Scientist: The target is a stress responsive alpha-beta barrel domain protein from Zymomonas, and the binder is a 65-residue minibinder.

Target sequence: MMTSSSIEINNLLDNATIAARALLKEVGVEKFTSPDFHSGKLQHIVLFRFKKNVTEAERREVTKQFLELAKTSKRPDGQSVIVSIETGSQNSGENAGMDMDQGYIVTFNSEGDRNYYVGRPLVNDPAFFDAAHEQFKSFAGTFLEKAIVFDFKVANE

Starting binder: SEEDYSEEEKQSLKLARILLRLAKENGGKNVKEYIKSIKKIYEVLKERGLTKGQKELIKIMKEMQ

Co-folded model of the target and the binder:
């Protein structure tokens, strides 16, 4: 019994999020974040829109620190999490970029590596996610107005 | 790099010192936002019980003010 004035529409979860939460619950966090969990090439696409007053130097530093994750994102046993990171600034002339400034493609070898890397909000136990990525998010968030994320397993794997 | 710090602490201190450098380069603009960022990094170390890095982050925040 909610009136239109009392309805607070907060977080409508998309289908991918619902499925990921269910899968985590089904298999448990250790398996969900393991390097061989659902093996296969996965692309993690990230688009950033920087805050209005962010300088070019600040933008470059964010990208530099994002690229450093290819070296610093490691599991406790020293195993690398990321296969590669590619980046570039927006240069499409279609007027369909939603004002996003910088793009990144992060390649993983499994859903488990992606899940370990991403961490929160889905994986919240620090024993099972990448501290380097979490710290980067805290750093980068200083400069970001918006981030868009799109993940897909590469077809024909 | 500091030989007593864990790799996670080294990363946290590196990011905080980058924010300090950026604050100096922009004449002190955005110091409040940078301090908020360092506080978030501080909470990451606190959750993991990494007290030496926490103390150093406090020194960096004081240097920014």
């Amino acid at each position: 019994m909610m009136t239109s004035s009392s309805i607070e529409i907060n977080n409508l979860l998309d289908n991918a999020t619902i499925a990921a939460r269910a899968l985590l619950k089904e298999v448990g966090v250790e398996k969900f974040t393991s390097p061989d969990f659902h093996s296969g090439k996965l692309q993690h696409i990230v688009l950033f829109r920087f805050k209005k007053n962010v300088t070019e130097a600040e933008r470059r530093e964010v990208t530099k620190q994002f690229l450093e994750l290819a070296k610093t994102s490691k599991r406790p046993d020293g195993q690398s999490v990321i296969v590669s990171i590619e980046t570039g600034s927006q240069n499409s002339g279609e007027n369909a970029g939603m004002d996003m400034d910088q793009g990144y493609i992060v390649t993983f070898n499994s859903e488990g590596d992606r899940n370990y890397y991403v961490g929160r909000p889905l994986v919240n136990d620090p024993a099972f996610f990448d501290a380097a990525h979490e710290q980067f998010k805290s750093f980068a968030g200083t400069f970001l107005e918006k981030a868009i994320v799109f993940d897909f397993k590469v077809a024909n794997e | 790099s500091e030989e007593d710090y864990s790799e996670e602490e080294k990363q946290s201190l590196k990011l905080a010192r980058i924010l300090l450098r950026l604050a100096k380069e922009n004449g002190g603009k955005n110091v409040k936002e940078y301090i908020k960022s360092i506080k978030k990094i501080y909470e990451v170390l606190k959750e993991r019980g990494l007290t030496k890095g926490q103390k150093e982050l406090i020194k960096i925040m004081k240097e920014m003010q």

What does the site look like?

Colleague: It is mostly helical. The target's Phe136, Phe139 and Phe143 form a hydrophobic patch, with Glu58, Glu61, Gln65 and Glu68 along one side and Glu134, Gln135, Ser138 and Thr142 nearby. A loop carrying Pro126 borders the site, and the binder's first two helices lie across it. The structures, like every gain, loss or tie we discuss, are computed estimates rather than measurements.

Scientist: Call the best binder so far the template. The first candidate is Glu8Asn + Leu15Tyr. What happens?

Colleague: Both mutations are in the binder's first helix. Glu8 rests against target Ala131 and makes a backbone hydrogen bond to Gln135, while Leu15 touches target Gln65, Gln135 and Phe139. The pair is expected to enhance affinity, and this becomes the template. Asn8 keeps the backbone bond but leaves Ala131, and Tyr15 adds target Phe136. Binder Gln11 and Lys14 gain hydrogen bonds to the target's Ala132 backbone and Gln65, respectively. The ring may cover the aromatic patch more fully, though neither mutation can be credited alone.

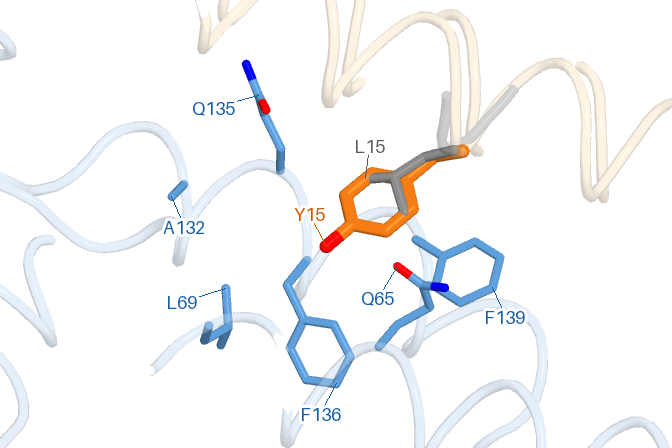
Leu15Tyr near target Gln65, Gln135, Phe136 and Phe139, with the old side chain gray, the new one orange and target residues blue. The close-ups each come from a single predicted structure, whose polar contacts are dashed; the discussion ignores those that don't recur across predictions.

Scientist: What about Asp4Asn?

Colleague: Asp4 sits in a binder loop with no lasting target contact. Predicted affinity is about the same, so the template stays. Asn4 makes no steady contact either, which probably explains why removing the charge matters little.

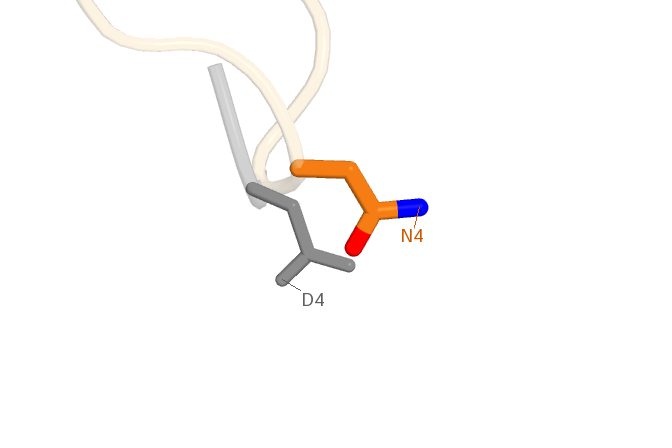
Asp4Asn, with no target residue near enough to draw.

Scientist: And Leu19Phe?

Colleague: Leu19, in the first helix, lies against target Phe139 and Phe143. The mutation is expected to reduce affinity and is set aside. Phe19 keeps both contacts and adds target Thr142, but binder Ser37 loses its hydrogen bond to the target's Ser138 backbone. In this setting, the larger ring may disturb how the neighboring helix sits.

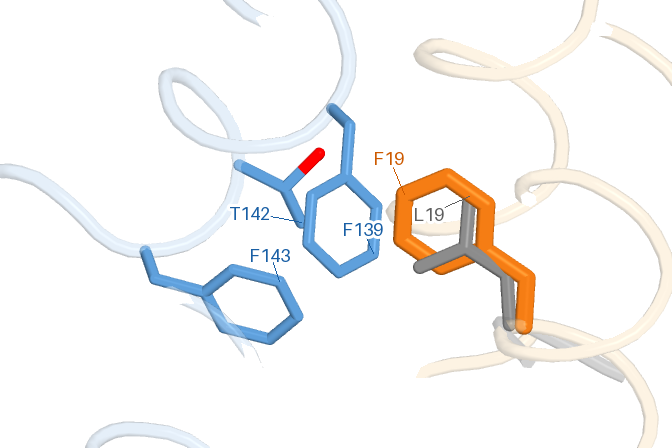
Leu19Phe beside target Phe139, Thr142 and Phe143.

Scientist: How does Gln11Ser + Lys14His + Tyr15Arg fare?

Colleague: Along the first helix, Gln11 bonds to the target's Ala132 backbone, Lys14 bonds to target Gln65 and forms a salt bridge with Glu68, and Tyr15 covers the aromatic patch. This candidate is expected to reduce affinity greatly. Ser11 only grazes target Gln135, His14 keeps the hydrogen bond without the salt bridge, and Arg15 loses Gln65. Binder Asn8 also loses its backbone bond. Lost polar contacts and a charge against phenylalanines could both contribute.

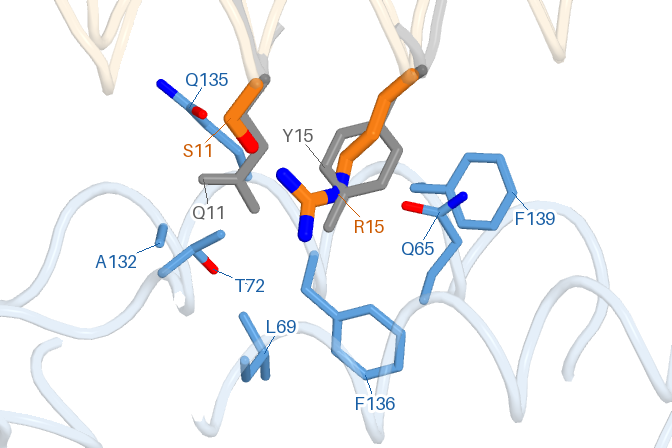
Tyr15Arg and Gln11Ser near target Gln65, Ala132, Gln135, Phe136 and Phe139.

Scientist: What does Asn8Ser do?

Colleague: Asn8 has just its backbone hydrogen bond to target Gln135. Reduced affinity is expected, so asparagine stays. Ser8 keeps that bond and adds another to Gln135, but binder Arg48 loses its packing against target Pro126 and its bond to the Phe129 backbone. The local gain may be outweighed by a looser hold on the target's loop.

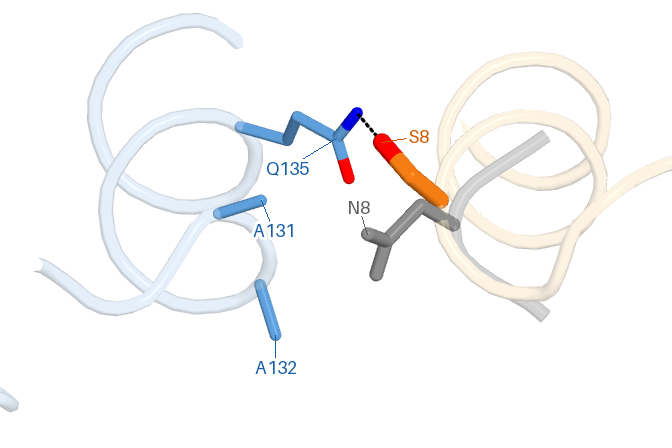
Asn8Ser with target Ala131, Ala132 and Gln135.

Scientist: Suppose the mutation is Lys14Leu?

Colleague: Lys14 lies along target Gln65, hydrogen bonds to it and pairs with Glu68. Affinity is expected to be essentially unchanged, and the template keeps lysine. Leu14 merely brushes Gln65, while binder Arg48 trades its bond to target Phe129 for a salt bridge with Glu134. Perhaps the lysine's contacts are worth little when water competes for them, or the new bridge compensates.

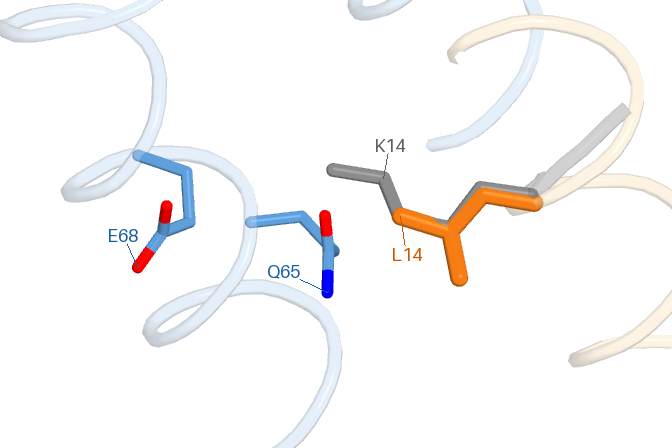
Lys14Leu beside target Gln65 and Glu68.

Scientist: In the second helix, what about Glu33His?

Colleague: Glu33 forms a salt bridge with target Lys51. Histidine is expected to reduce affinity and is not kept. It loses the bridge and only skims target Thr142, while binder Arg48 slips off target Pro126. Removing a negative charge near the lysine is a plausible cause.

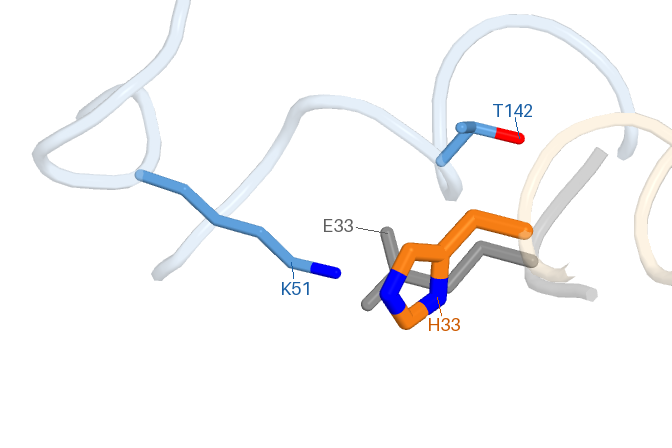
Glu33His with target Lys51 and Thr142.

Scientist: And Lys40Arg?

Colleague: Lys40, also in the second helix, leans on target Ser138. The prediction is reduced affinity, so lysine remains. Arg40 replaces that packing with a hydrogen bond to the Ser138 backbone. The contacts don't clearly explain the loss.

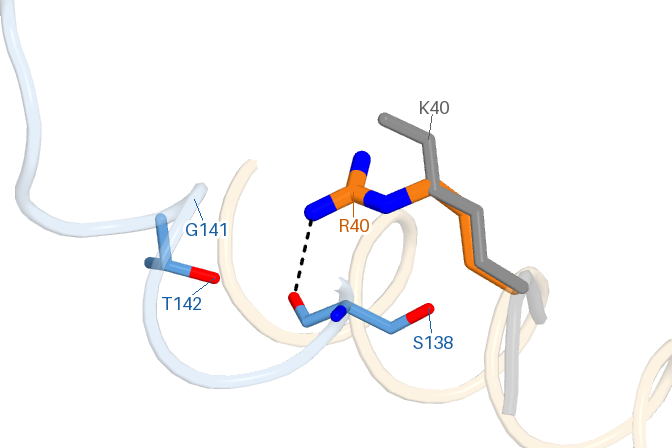
Lys40Arg near target Ser138, Gly141 and Thr142.

Scientist: What comes of Val44Ile?

Colleague: From the second helix, Val44 touches target Glu134 and Gln135. Isoleucine is expected to enhance affinity and joins the template. It touches the same residues, and binder Ile41 now meets target Ser138. The extra carbon probably improves the fit against the nonpolar stems of the glutamate and glutamine, while preserving valine's branched shape.

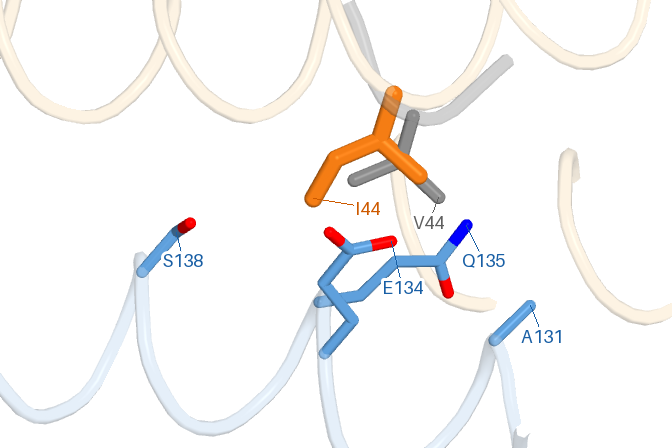
Val44Ile among target Ala131, Glu134, Gln135 and Ser138.

Scientist: How about Leu22Ala + Ser37Asn + Arg48Tyr?

Colleague: Leu22, in the first helix, contacts target Glu58 and Phe143. In the second, Ser37 bonds to target Ser138 and Thr142, and Arg48 to the backbone of target Pro126 and Phe129. A large reduction in affinity is expected. Ala22 loses Phe143 and hardly reaches Glu58, Asn37 loses the Ser138 bond, and Tyr48 loses the Phe129 bond. The interface thins at separate places, so the blame could be shared.

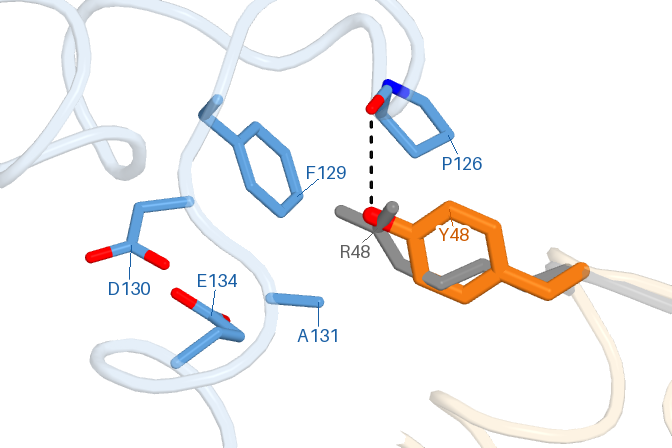
Arg48Tyr beside target Pro126, Phe129, Ala131 and Glu134.

Scientist: What if Tyr15Phe removes the hydroxyl?

Colleague: Tyr15 nestles against target Gln65, Gln135, Phe136 and Phe139. That mutation is expected to reduce affinity, so tyrosine stays. Phe15 touches the same residues, though binder Ile41 loses target Ser138. The hydroxyl may suit the patch's glutamine rim, but no specific hydrogen bond accounts for the difference.

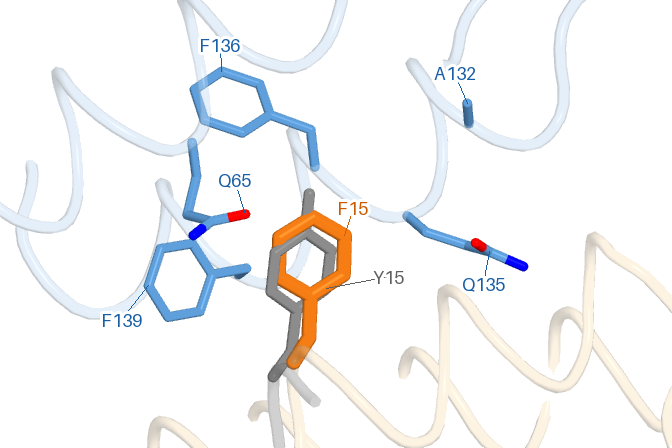
Tyr15Phe with target Gln65, Gln135, Phe136 and Phe139.

Scientist: What is the prediction for Leu19Phe + Glu33Asp + Ser37Ala?

Colleague: Leu19 touches target Phe139 and Phe143, Glu33 pairs with target Lys51, and Ser37 bonds to target Ser138 and Thr142. Together the mutations are expected to enhance affinity, and all three enter the template. Phe19 adds Thr142, while Asp33 and Ala37 make only glancing contact. Binder Gln11 gains a bond to target Gln135 as binder Ser12 loses one, and binder Arg48 swaps its bond to target Pro126 for a salt bridge with Glu134. Since Leu19Phe alone is unfavorable in the earlier template, context seems to matter. A small alanine might help accommodate the ring, but no candidate isolates that effect.

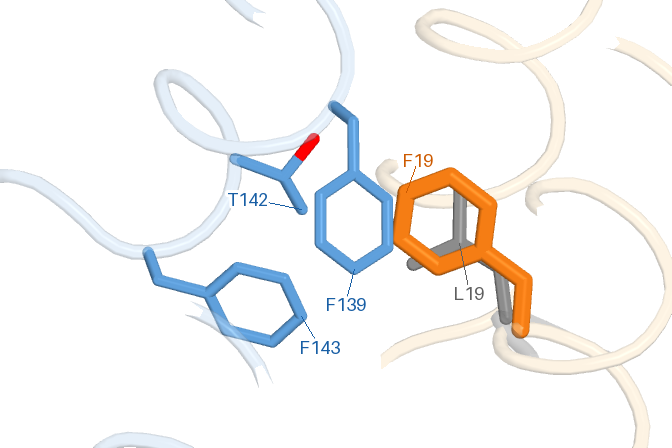
Leu19Phe against target Phe139, Thr142 and Phe143.

Scientist: And Ile44Gln + Arg48Ser?

Colleague: Ile44 sits on target Glu134 and Gln135, and Arg48 engages target Pro126, Phe129, Ala131 and Glu134. This pair is expected to reduce affinity sharply. Neither new residue holds a steady contact, and binder Gln11 loses its hydrogen bonds to the target. This end of the second helix probably helps seat the whole binder.

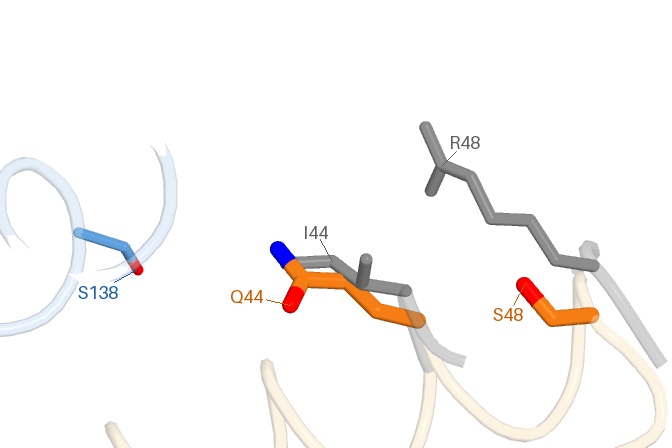
Arg48Ser and Ile44Gln with target Ser138, the old binder overlaid on the new pose.

Scientist: What happens with Tyr15Trp + Ile44Tyr?

Colleague: Tyr15 covers the aromatic patch, and Ile44 meets target Glu134 and Gln135. Expected affinity is much reduced. Trp15 keeps tyrosine's partners and adds a bond to Gln135, but Tyr44 has no stable contact, the binder shifts, and its Asn8 and Gln11 lose hydrogen bonds. The combined bulk may not fit the original arrangement.

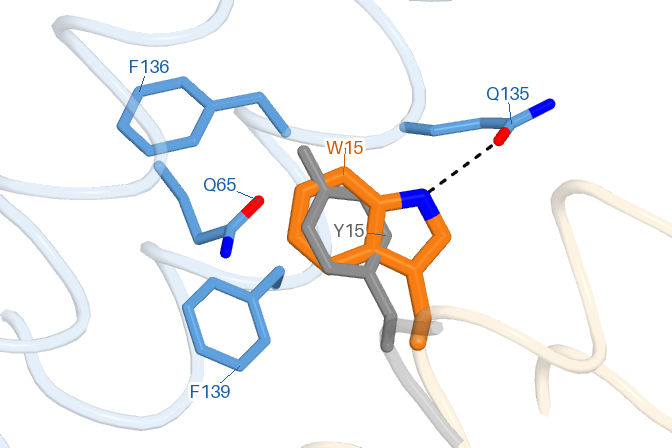
Tyr15Trp near target Gln65, Gln135, Phe136 and Phe139.

Scientist: What about Arg21Gln?

Colleague: Arg21, in the first helix, makes a salt bridge with target Glu61. This single mutation is expected to reduce affinity greatly. Gln21 has no lasting contact, and binder Gln11, Ser12 and Ile41 each lose a contact with target Gln135. The charge pair likely holds the binder in register, which a shorter, neutral side chain cannot do.

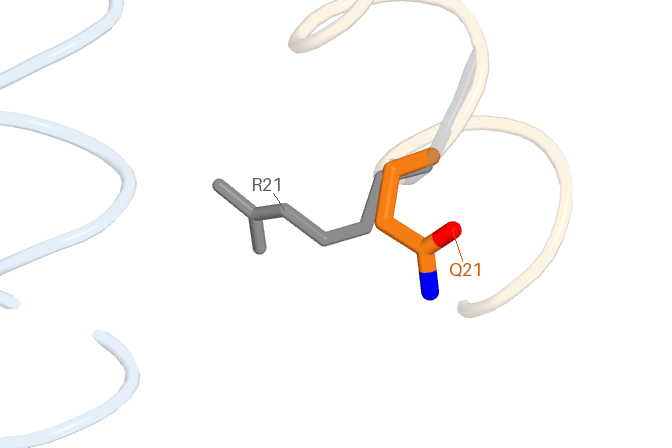
Arg21Gln, with the old binder overlaid on the new pose and no target residue close enough to draw.

Scientist: How does Gln11Lys + Ile44His compare?

Colleague: Gln11 bonds to target Gln135 and the Ala132 backbone, while Ile44 rests on target Glu134 and Gln135. A steep reduction in affinity is predicted. The binder cannot be placed reliably, so its new contacts are unknown. Disturbing both sides of Gln135 at once may be responsible.

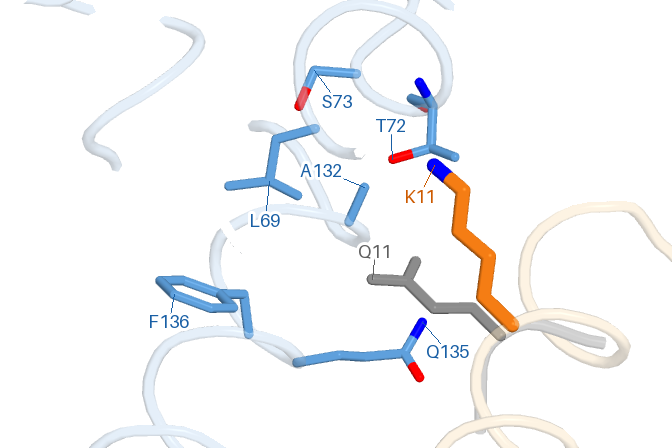
Gln11Lys near target Ala132, Gln135 and Phe136, the candidate overlaid on the template's pose.

Scientist: And Phe19Arg + Leu45Glu?

Colleague: Phe19 lies against target Phe139, Thr142 and Phe143, and Leu45, in the second helix, touches target Gln135. These mutations are expected to reduce affinity severely. No trustworthy arrangement of the complex emerges. Both put charges where hydrophobic side chains pack, and stripping water from those charges is probably costly.

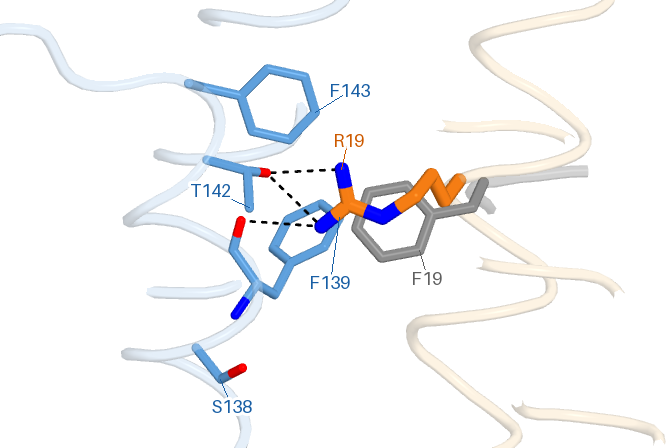
Phe19Arg with target Ser138, Phe139, Thr142 and Phe143.

Scientist: What does Asn8Asp + Ile41Leu give?

Colleague: Asn8 makes its backbone bond to target Gln135, and Ile41, in the second helix, contacts target Gln135 and Ser138. The candidate is expected to reduce affinity, so the template stands. Both new residues keep those contacts. Binder Ser12 and Arg48 gain hydrogen bonds, but binder Gln11 loses its bonds to target Ala132 and Gln135. Either the added charge or the altered branching might unsettle Gln11.

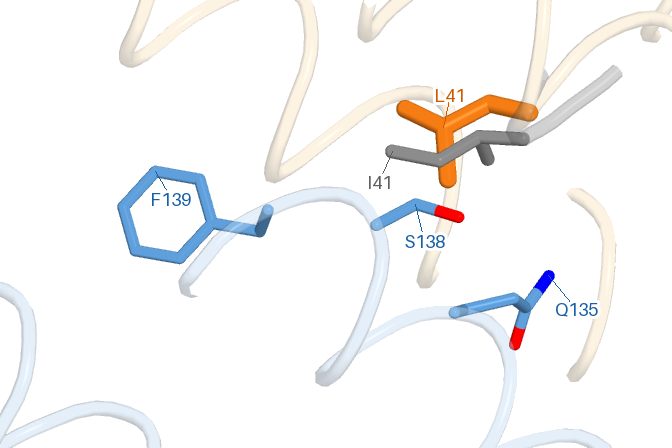
Ile41Leu beside target Gln135, Ser138 and Phe139.

Scientist: Which design is best overall?

Colleague: The one carrying Glu8Asn + Leu15Tyr + Leu19Phe + Glu33Asp + Ser37Ala + Val44Ile. These are expected to enhance affinity greatly over the start, and the interface is predicted with confidence.

Final binder: SEEDYSENEKQSLKYARIFLRLAKENGGKNVKDYIKAIKKIYEILKERGLTKGQKELIKIMKEMQ

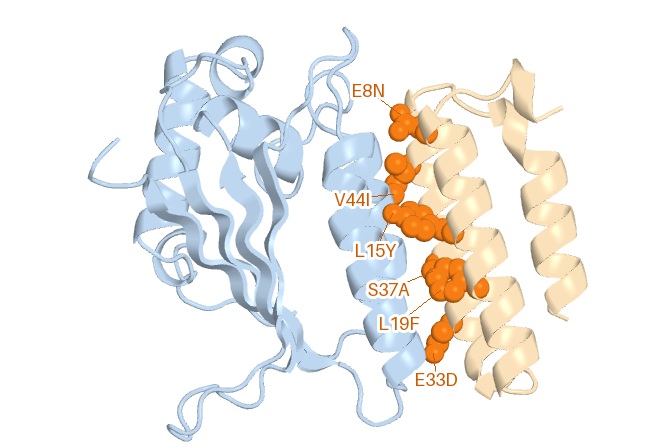
The final complex, with the target pale blue, the binder pale orange and side chains that differ from the start as orange spheres.

Scientist: So what does this target want from a binder?

Colleague: On the binder's first helix, the predictions favor tyrosine at 15 and a hydrophobic residue at 19 over the target's phenylalanines, with Phe19 favored only in the candidate that also has Asp33 and Ala37. Arg21, paired with target Glu61, has the strongest support from a single mutation. Binder Asn8 and Gln11 suit the area around target Gln135, while binder positions 4 and 14 tolerate the substitutions tried.

On the second helix, they favor a branched aliphatic residue at 44, isoleucine over valine. Ile41, Leu45 and an Arg48 reaching the target's loop also look worth keeping, though that evidence comes from combined mutations. The predictions argue against charges on the hydrophobic face, polar or bulky replacements at 44, and shortening the residues at 21, 22 and 48. They also caution against chasing an extra hydrogen bond, which can come with lost contacts elsewhere.